# Side chains at the interface of a minibinder and an acyl dehydratase

The target was an acyl dehydratase from Actinomycetes. Its binding site was built mostly from loops and short helical segments, with aromatic residues and prolines lying among charged and polar groups.

Target sequence: MSTTVAFEDLKGLAGASLGSSRWLEVDQDRINLFADATGDHQWIHVDPERAKKGPFGGPIAHGYLTLSLVIPLWTELLDVTGITTKVNYGLDRVRFPAPVPAGARIRLSATLAEVSDVAGGGVQVTADLVVEIENGGKPACVLRAVFRFYP

The binder, 83 residues long, faced this site with two helices and the loop between them.

Starting binder sequence: QSNLEEAQEYLEVLIQNFHLFDDNEELAEKIINFFVNFLSGDPKALEEMIKFAEEQLKKVKDPALREFIKRLIEALKEELAKQ

Here is the predicted structure of the unmutated complex.
């Protein structure tokens, strides 16, 4: 589900649930690209034959890949109109309760915790975000993210 | 080469990536059972893996990670006693 809101109406969404994004597959090719981009080629991520024999039973995504995928999924959940700038301002807390197996699907669920004015005529949104694993128990990632929007 | 050498490397990687199963008791238990099954039937490997895990424990400061390693050591000792 996607929410579209005008900049001047953002404050009315404080406390609101934005629902969930679409499911996104985290396949081996994406994991390998992230390994190349970051230099993190630990075998638990990039060596399927060895990972299959190891303690996770198969290759798993980097925790930071899961975190990074929040941005496209967040963008699908919230469309703010009447702005010139969106800023991925920061993170307050991030945890990774469960690994994401290669080939698993994830989605983002979001609640707007706080919405406040900031200097320069902008609005800051603090969102409680959960990255779910399809048919999983524990979430792949739990975080509080901070975004800023400027007209 | 050997299951012992592989198990030692597995533990090193798991220590480096503890954030992926910290606060996940079900997964932690599955991982511990993996090591026990992986080394079962080889008392010499179990003994050496226990020593290796004890050496890792001396280096590790994080309380949750220390608890995981202690649980692993106890599970390996229990399996060794069955041999």
């Amino acid at each position: 589900m996607s929410t579209t809101v005008a900049f001047e109406d953002l404050k009315g969404l404080a406390g609101a649930s934005l629902g969930s994004s679409r499911w996104l597959e985290v396949d081996q090719d994406r994991i390998n690209l992230f390994a190349d981009a970051t230099g993190d080629h630990q075998w638990i991520h990039v060596d399927p034959e060895r990972a299959k024999k190891g303690p996770f039973g198969g290759p798993i995504a980097h925790g930071y890949l899961t975190l990074s995928l929040v941005i496209p999924l967040w963008t699908e959940l919230l469309d703010v109109t009447g702005i010139t700038t969106k800023v991925n301002y920061g993170l307050d807390r991030v945890r990774f309760p469960a690994p994401v197996p290669a080939g698993a699907r994830i989605r983002l669920s979001a609640t707007l915790a706080e919405v406040s004015d900031v200097a320069g005529g902008g609005v800051q949104v603090t969102a409680d975000l959960v990255v779910e694993i399809e048919n999983g128990g524990k979430p792949a990632c739990v975080l509080r993210a901070v975004f800023r929007f400027y007209p | 080469q050997s299951n012992l050498e592989e198990a030692q490397e597995y533990l090193e990687v798991l220590i480096q990536n503890f954030h992926l199963f910290d606060d996940n008791e079900e997964l932690a238990e599955k991982i511990i059972n993996f090591f026990v099954n992986f080394l079962s039937g080889d008392p010499k490997a179990l003994e050496e893996m226990i020593k290796f895990a004890e050496e890792q424990l001396k280096k590790v400061k994080d309380p949750a990670l220390r608890e995981f390693i202690k649980r692993l050591i106890e599970a390996l000792k229990e399996e060794l006693a069955k041999q």

All structures and effects on binding described here were computed, and none was tested by experiment. Each candidate was made from, and compared with, the best design up to that point, called the parent sequence. Target residues are labeled as such; all others belong to the binder.

## Helix 2 beside target G54 and P55

In the first candidate, F34W was predicted to keep binding steady. F34, on helix 2, lay against target G54 and P55, which offer a flat surface to a ring. Tryptophan kept both contacts and added a hydrogen bond to the backbone of target K53, without evident benefit. The mutation was set aside.

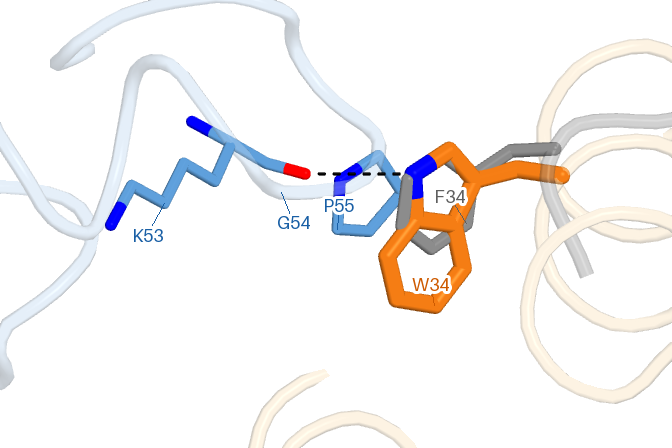
F34W beside target K53, G54 and P55, with the old side chain in gray, the new one in orange and target residues in blue. In every panel, a dashed line is a polar contact in that particular model; the description keeps to bonds found in a majority of the models.

Applied to the same parent sequence, F34P was predicted to be detrimental to binding. The candidate could not be placed reliably on the target. Proline removed the aromatic ring and, lacking a backbone NH, may also have distorted helix 2.

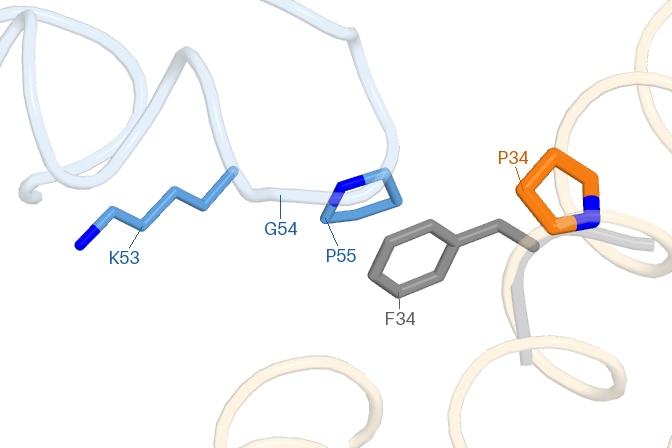
F34P laid onto the parent's pose, with target K53, G54 and P55.

## Both helices and the connecting loop

Carrying Y10L/N24E, the binder was predicted to be far weaker than the parent sequence. Y10, on helix 1, had rested against target W43, G54 and P55. N24, in the loop, had hydrogen-bonded to the backbone of target P97 and touched target K138. No dependable pose remained. Leucine may have covered too little surface, or glutamate may have failed to replace the amide's hydrogen bond.

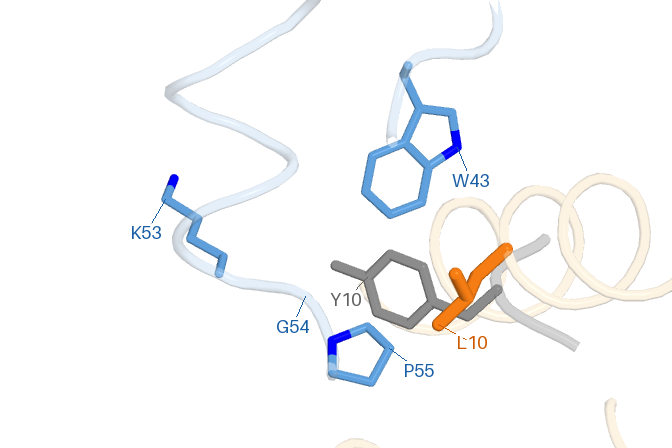
Y10L with target W43, K53, G54 and P55.

The pair N17Q/N24W fell far short of the parent sequence in predicted binding. N17, on helix 1, had formed a hydrogen bond with target Q42 and leaned on target I44. A longer amide could have misaligned that bond, and tryptophan could have crowded the loop, but the modeled complex was too uncertain to tell.

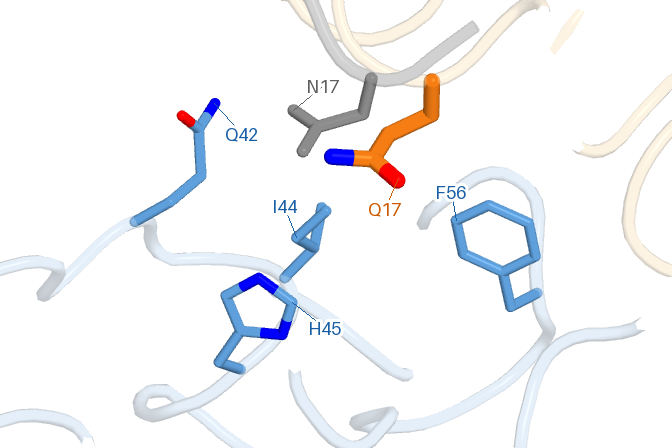
N17Q with target Q42, I44, H45 and F56.

F34Y was expected to weaken the complex, and it gave no trustworthy binding geometry. Tyrosine added only a hydroxyl to the ring facing target G54 and P55. Since the larger tryptophan had been tolerated, a poorly placed polar group seemed a likelier cause than bulk.

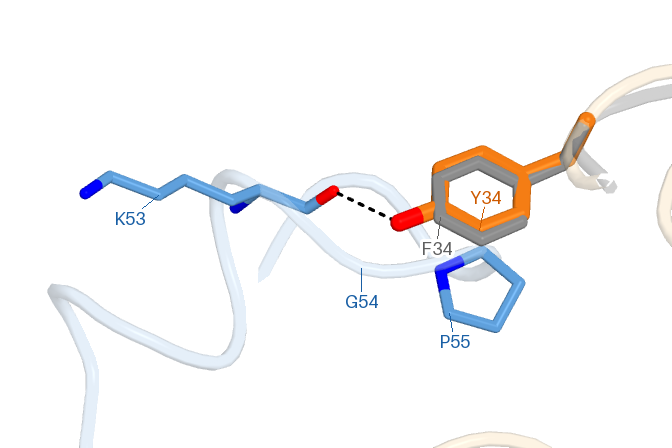
F34Y with target K53, G54 and P55.

In the next candidate, E9S/N24D lowered predicted binding and left the pose unresolved. Serine could not preserve the salt bridge from E9, on helix 1, to target R50. Aspartate kept the shape of N24 but lacked the NH₂ group needed to donate a hydrogen bond to target P97. Either loss could have been responsible.

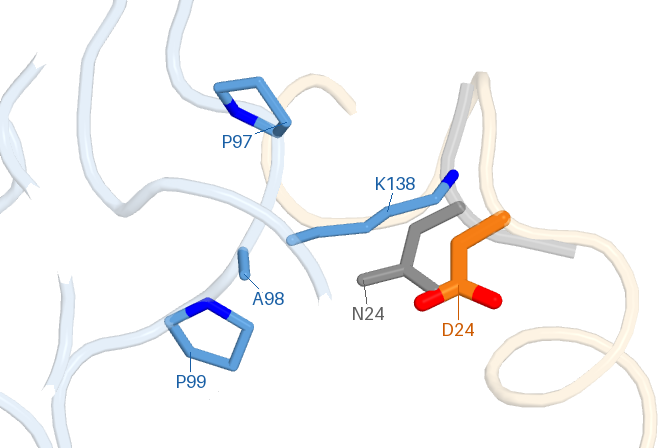
N24D with target P97, A98, P99 and K138.

Applied alone, E9W was predicted to harm binding. No reliable arrangement on the target emerged. Like serine, tryptophan removed the negative charge facing target R50, which suggested that the salt bridge mattered, although size may also have contributed.

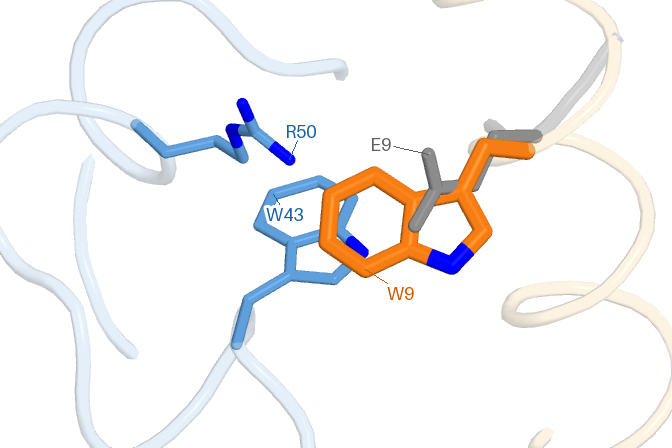
E9W with target W43 and R50.

With I31V, the binder was predicted to be about as strong as the parent sequence. This helix 2 position still touched target P55 despite losing a carbon, so the shorter branched side chain apparently sufficed. Isoleucine was retained.

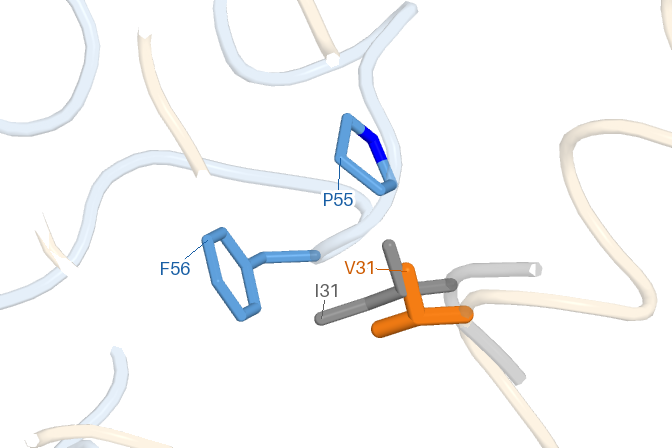
I31V with target P55 and F56.

Set against the parent sequence, N17V/F34M underperformed by a wide margin in the prediction. Valine could not hydrogen-bond to target Q42 as N17 had, and methionine replaced the flat ring over target G54 and P55 with a flexible chain. The binder's placement was uncertain, and the two effects could not be separated.

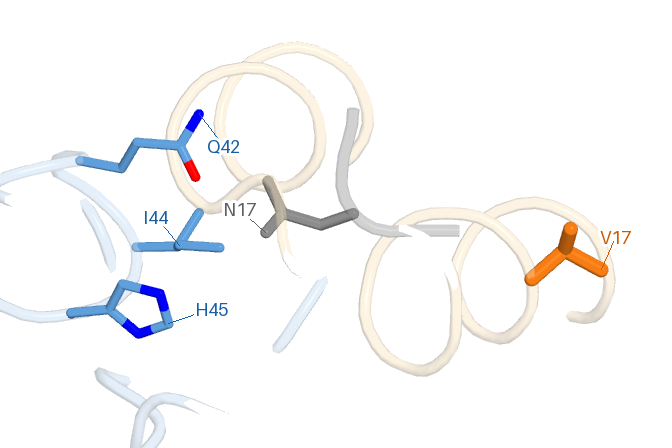
N17V laid onto the parent's pose, with target Q42, I44 and H45.

D22R/F34W was expected to strengthen the complex, and this candidate became the parent sequence. W34 again added a hydrogen bond to the backbone of target K53. In the loop, D22 had made no consistent contact, whereas R22 sat near target R95, a normally unfavorable pairing of positive charges. Elsewhere, I31 gained contact with target F56, and D23 lost a backbone hydrogen bond to target K138. Because F34W alone had been neutral, the gain appeared to need D22R, perhaps in combination with it, but the contacts did not explain why.

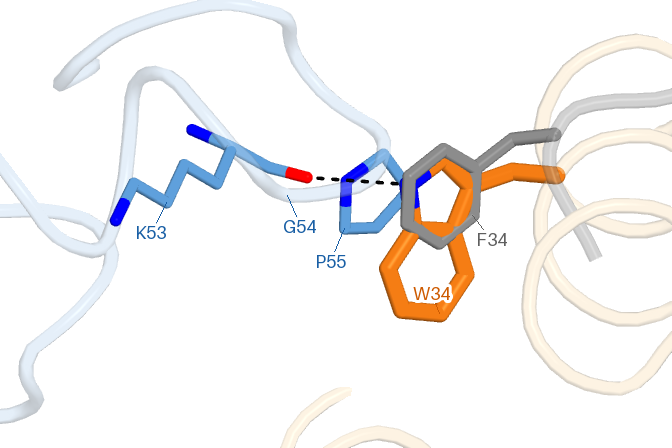
F34W with target K53, G54 and P55.

## Helix 1 along the target surface from D40 to F56

Here N17K raised predicted binding and was carried forward. Asparagine's hydrogen bond to target Q42 gave way to a salt bridge with target D40 and a hydrogen bond to target H45, while the lysine lay along target Q42 and I44. Its length probably let it deliver a positive charge to groups beyond asparagine's reach. The gain came even though V13 lost contact with target W43.

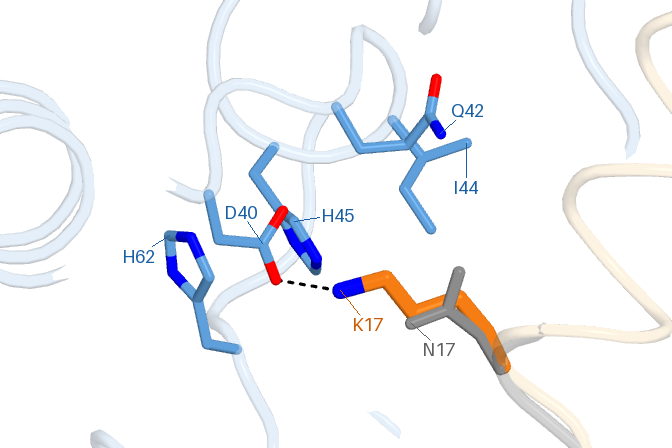
N17K with target D40, Q42, I44, H45 and H62.

Applied to this new parent sequence, V13I was predicted to be neutral. V13, on helix 1, touched target Q42 and I44, and isoleucine reached target W43 as well. The extra contact brought no clear advantage, so valine stayed.

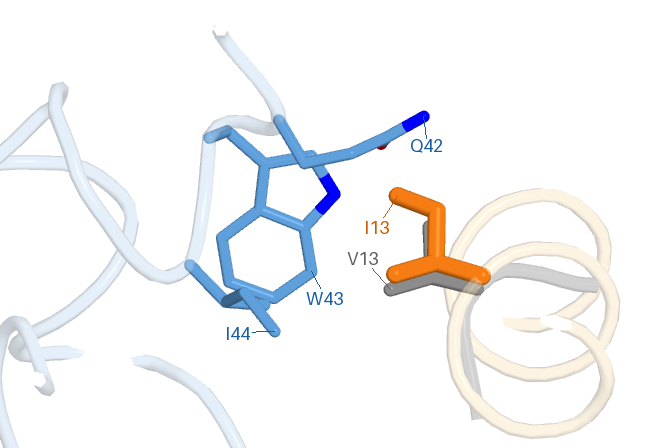
V13I with target Q42, W43 and I44.

Carrying L14K, the binder was expected to be much weaker than the parent sequence. L14, on helix 1, had made a nonpolar contact with target F56, and the candidate had no well-defined pose. Burying lysine's charge there without an acidic partner was a plausible cost.

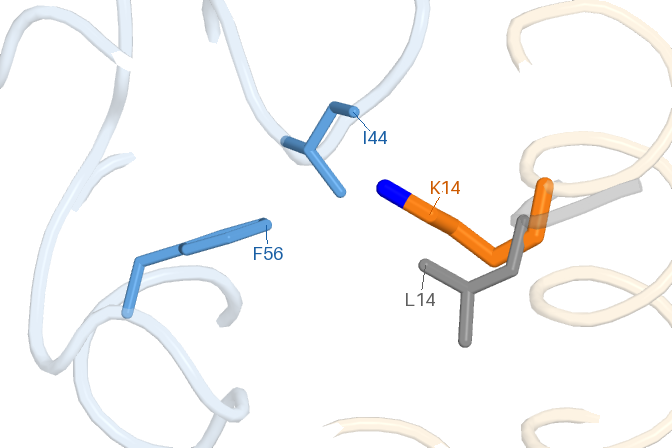
L14K with target I44 and F56.

The combination K17N/R22Y ranked below the parent sequence in predicted binding. N17 recovered its hydrogen bond to target Q42 but gave up target D40 and H45, and Y22 found no steady partner. V13 regained target W43, while salt bridges from E6 to target R50 and from D23 to target R95 disappeared. Losing lysine probably accounted for some of the decline, although R22Y was never tested alone.

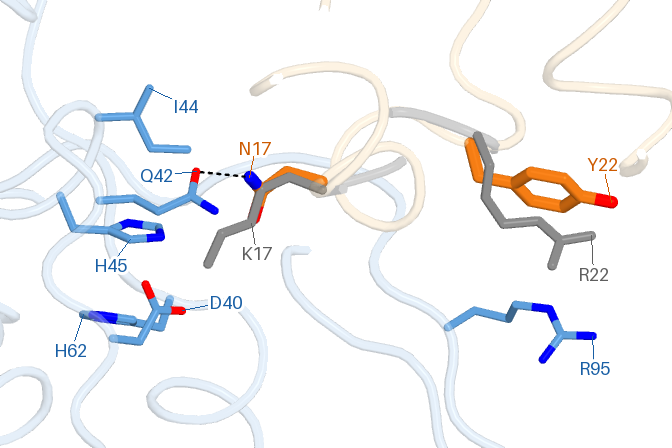
K17N/R22Y with target D40, Q42, I44, H45, H62 and R95.

Y10W was expected to strengthen the complex greatly, and it joined the parent sequence. Tryptophan kept tyrosine's contacts with target W43, G54 and P55 and extended to target I44 and F56. V13 also regained target W43, while D23 lost some packing against target R95. The broad indole probably filled this largely nonpolar patch more completely, a reading consistent with the poor result of the earlier pair that put the smaller leucine here.

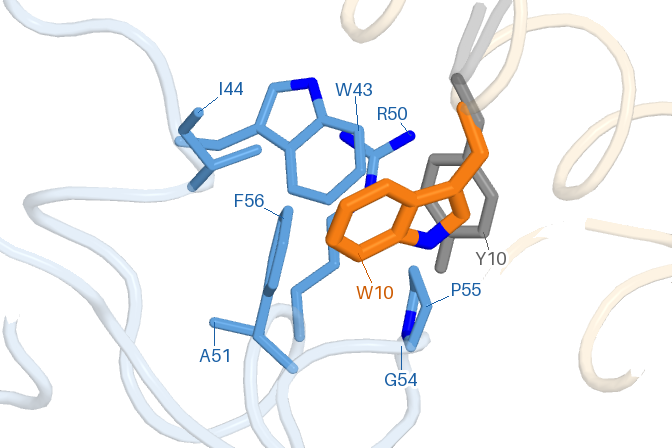
Y10W with target W43, I44, R50, A51, G54, P55 and F56.

On this background, V13I/K17E lowered predicted binding. I13 touched the same target residues as valine, namely Q42, W43 and I44. E17 lost lysine's contacts and set a negative charge near target D40. As V13I had been neutral earlier, the charge reversal was the likelier cause.

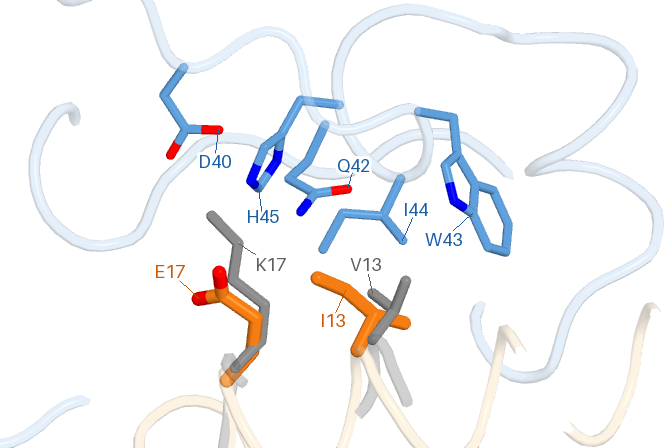
V13I/K17E with target D40, Q42, W43, I44 and H45.

## The rings facing target F96 and K53

Applied to the same parent sequence, H19W was predicted to be strongly detrimental to binding. H19, near the end of helix 1, had rested on target F96. Tryptophan may have been too large for that space, but there was no reliable pose in which to check.

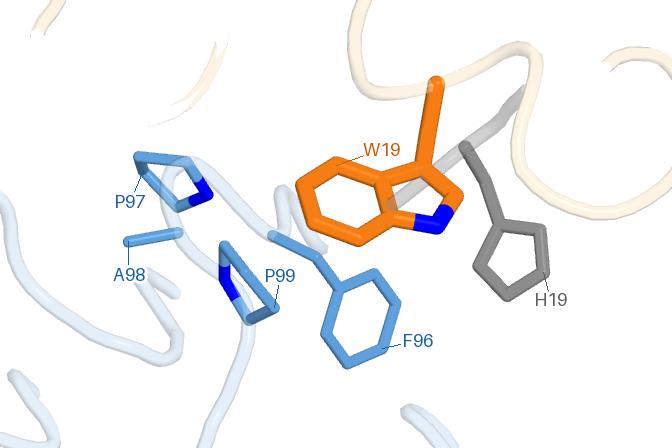
H19W with target F96, P97, A98 and P99.

With H19V/W34D, the binder was predicted to be far weaker than the parent sequence. Valine removed the ring facing target F96. Aspartate replaced the indole that had covered target G54 and P55 and bonded to the backbone of target K53. The modeled placement was doubtful, and neither mutation could be singled out.

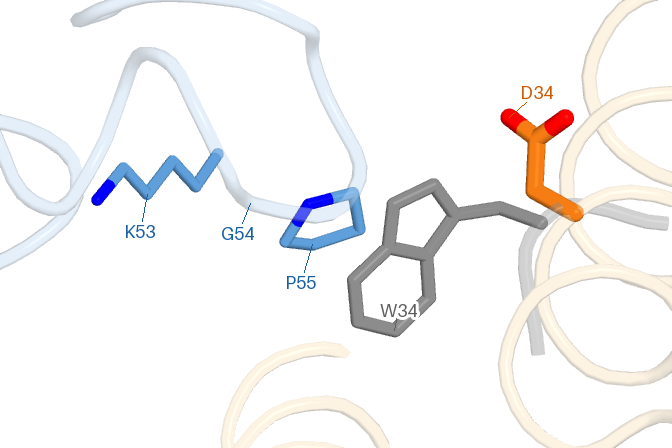
W34D with target K53, G54 and P55.

## The interface as a whole

The best design carried Y10W/N17K/D22R/F34W. It was predicted to bind far better than the starting sequence, and its interface was modeled with confidence.

Final binder sequence: QSNLEEAQEWLEVLIQKFHLFRDNEELAEKIINWFVNFLSGDPKALEEMIKFAEEQLKKVKDPALREFIKRLIEALKEELAKQ

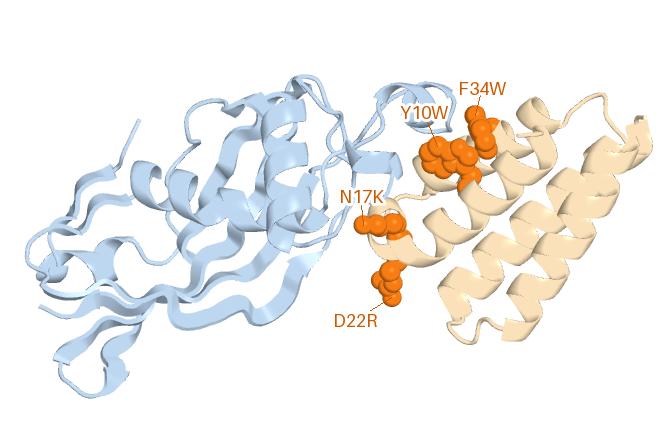
The final complex, with the target in pale blue, the binder in pale orange and side chains that differ from the start as orange spheres.

The predictions most clearly favored two side chains on helix 1: tryptophan at position 10, spanning target W43, I44, G54, P55 and F56, and lysine at 17, reaching target D40 and H45. Around them, they favored keeping an acid at 9 for target R50, leucine at 14 for target F56 and histidine at 19 for target F96. Valine and isoleucine served about equally at 13 and 31, and position 34 suited phenylalanine or tryptophan over target G54 and P55.

In the loop, the predictions favored arginine at 22 alongside W34, for unclear reasons. Asparagine at 24 appeared worth keeping for its bond to the backbone of target P97, although it was changed only in pairs. The changes to avoid, according to the predictions, were lysine at 14, an acid at 17, tryptophan at 9 or 19, and proline or tyrosine at 34, where the other nonaromatic replacements were also suspect.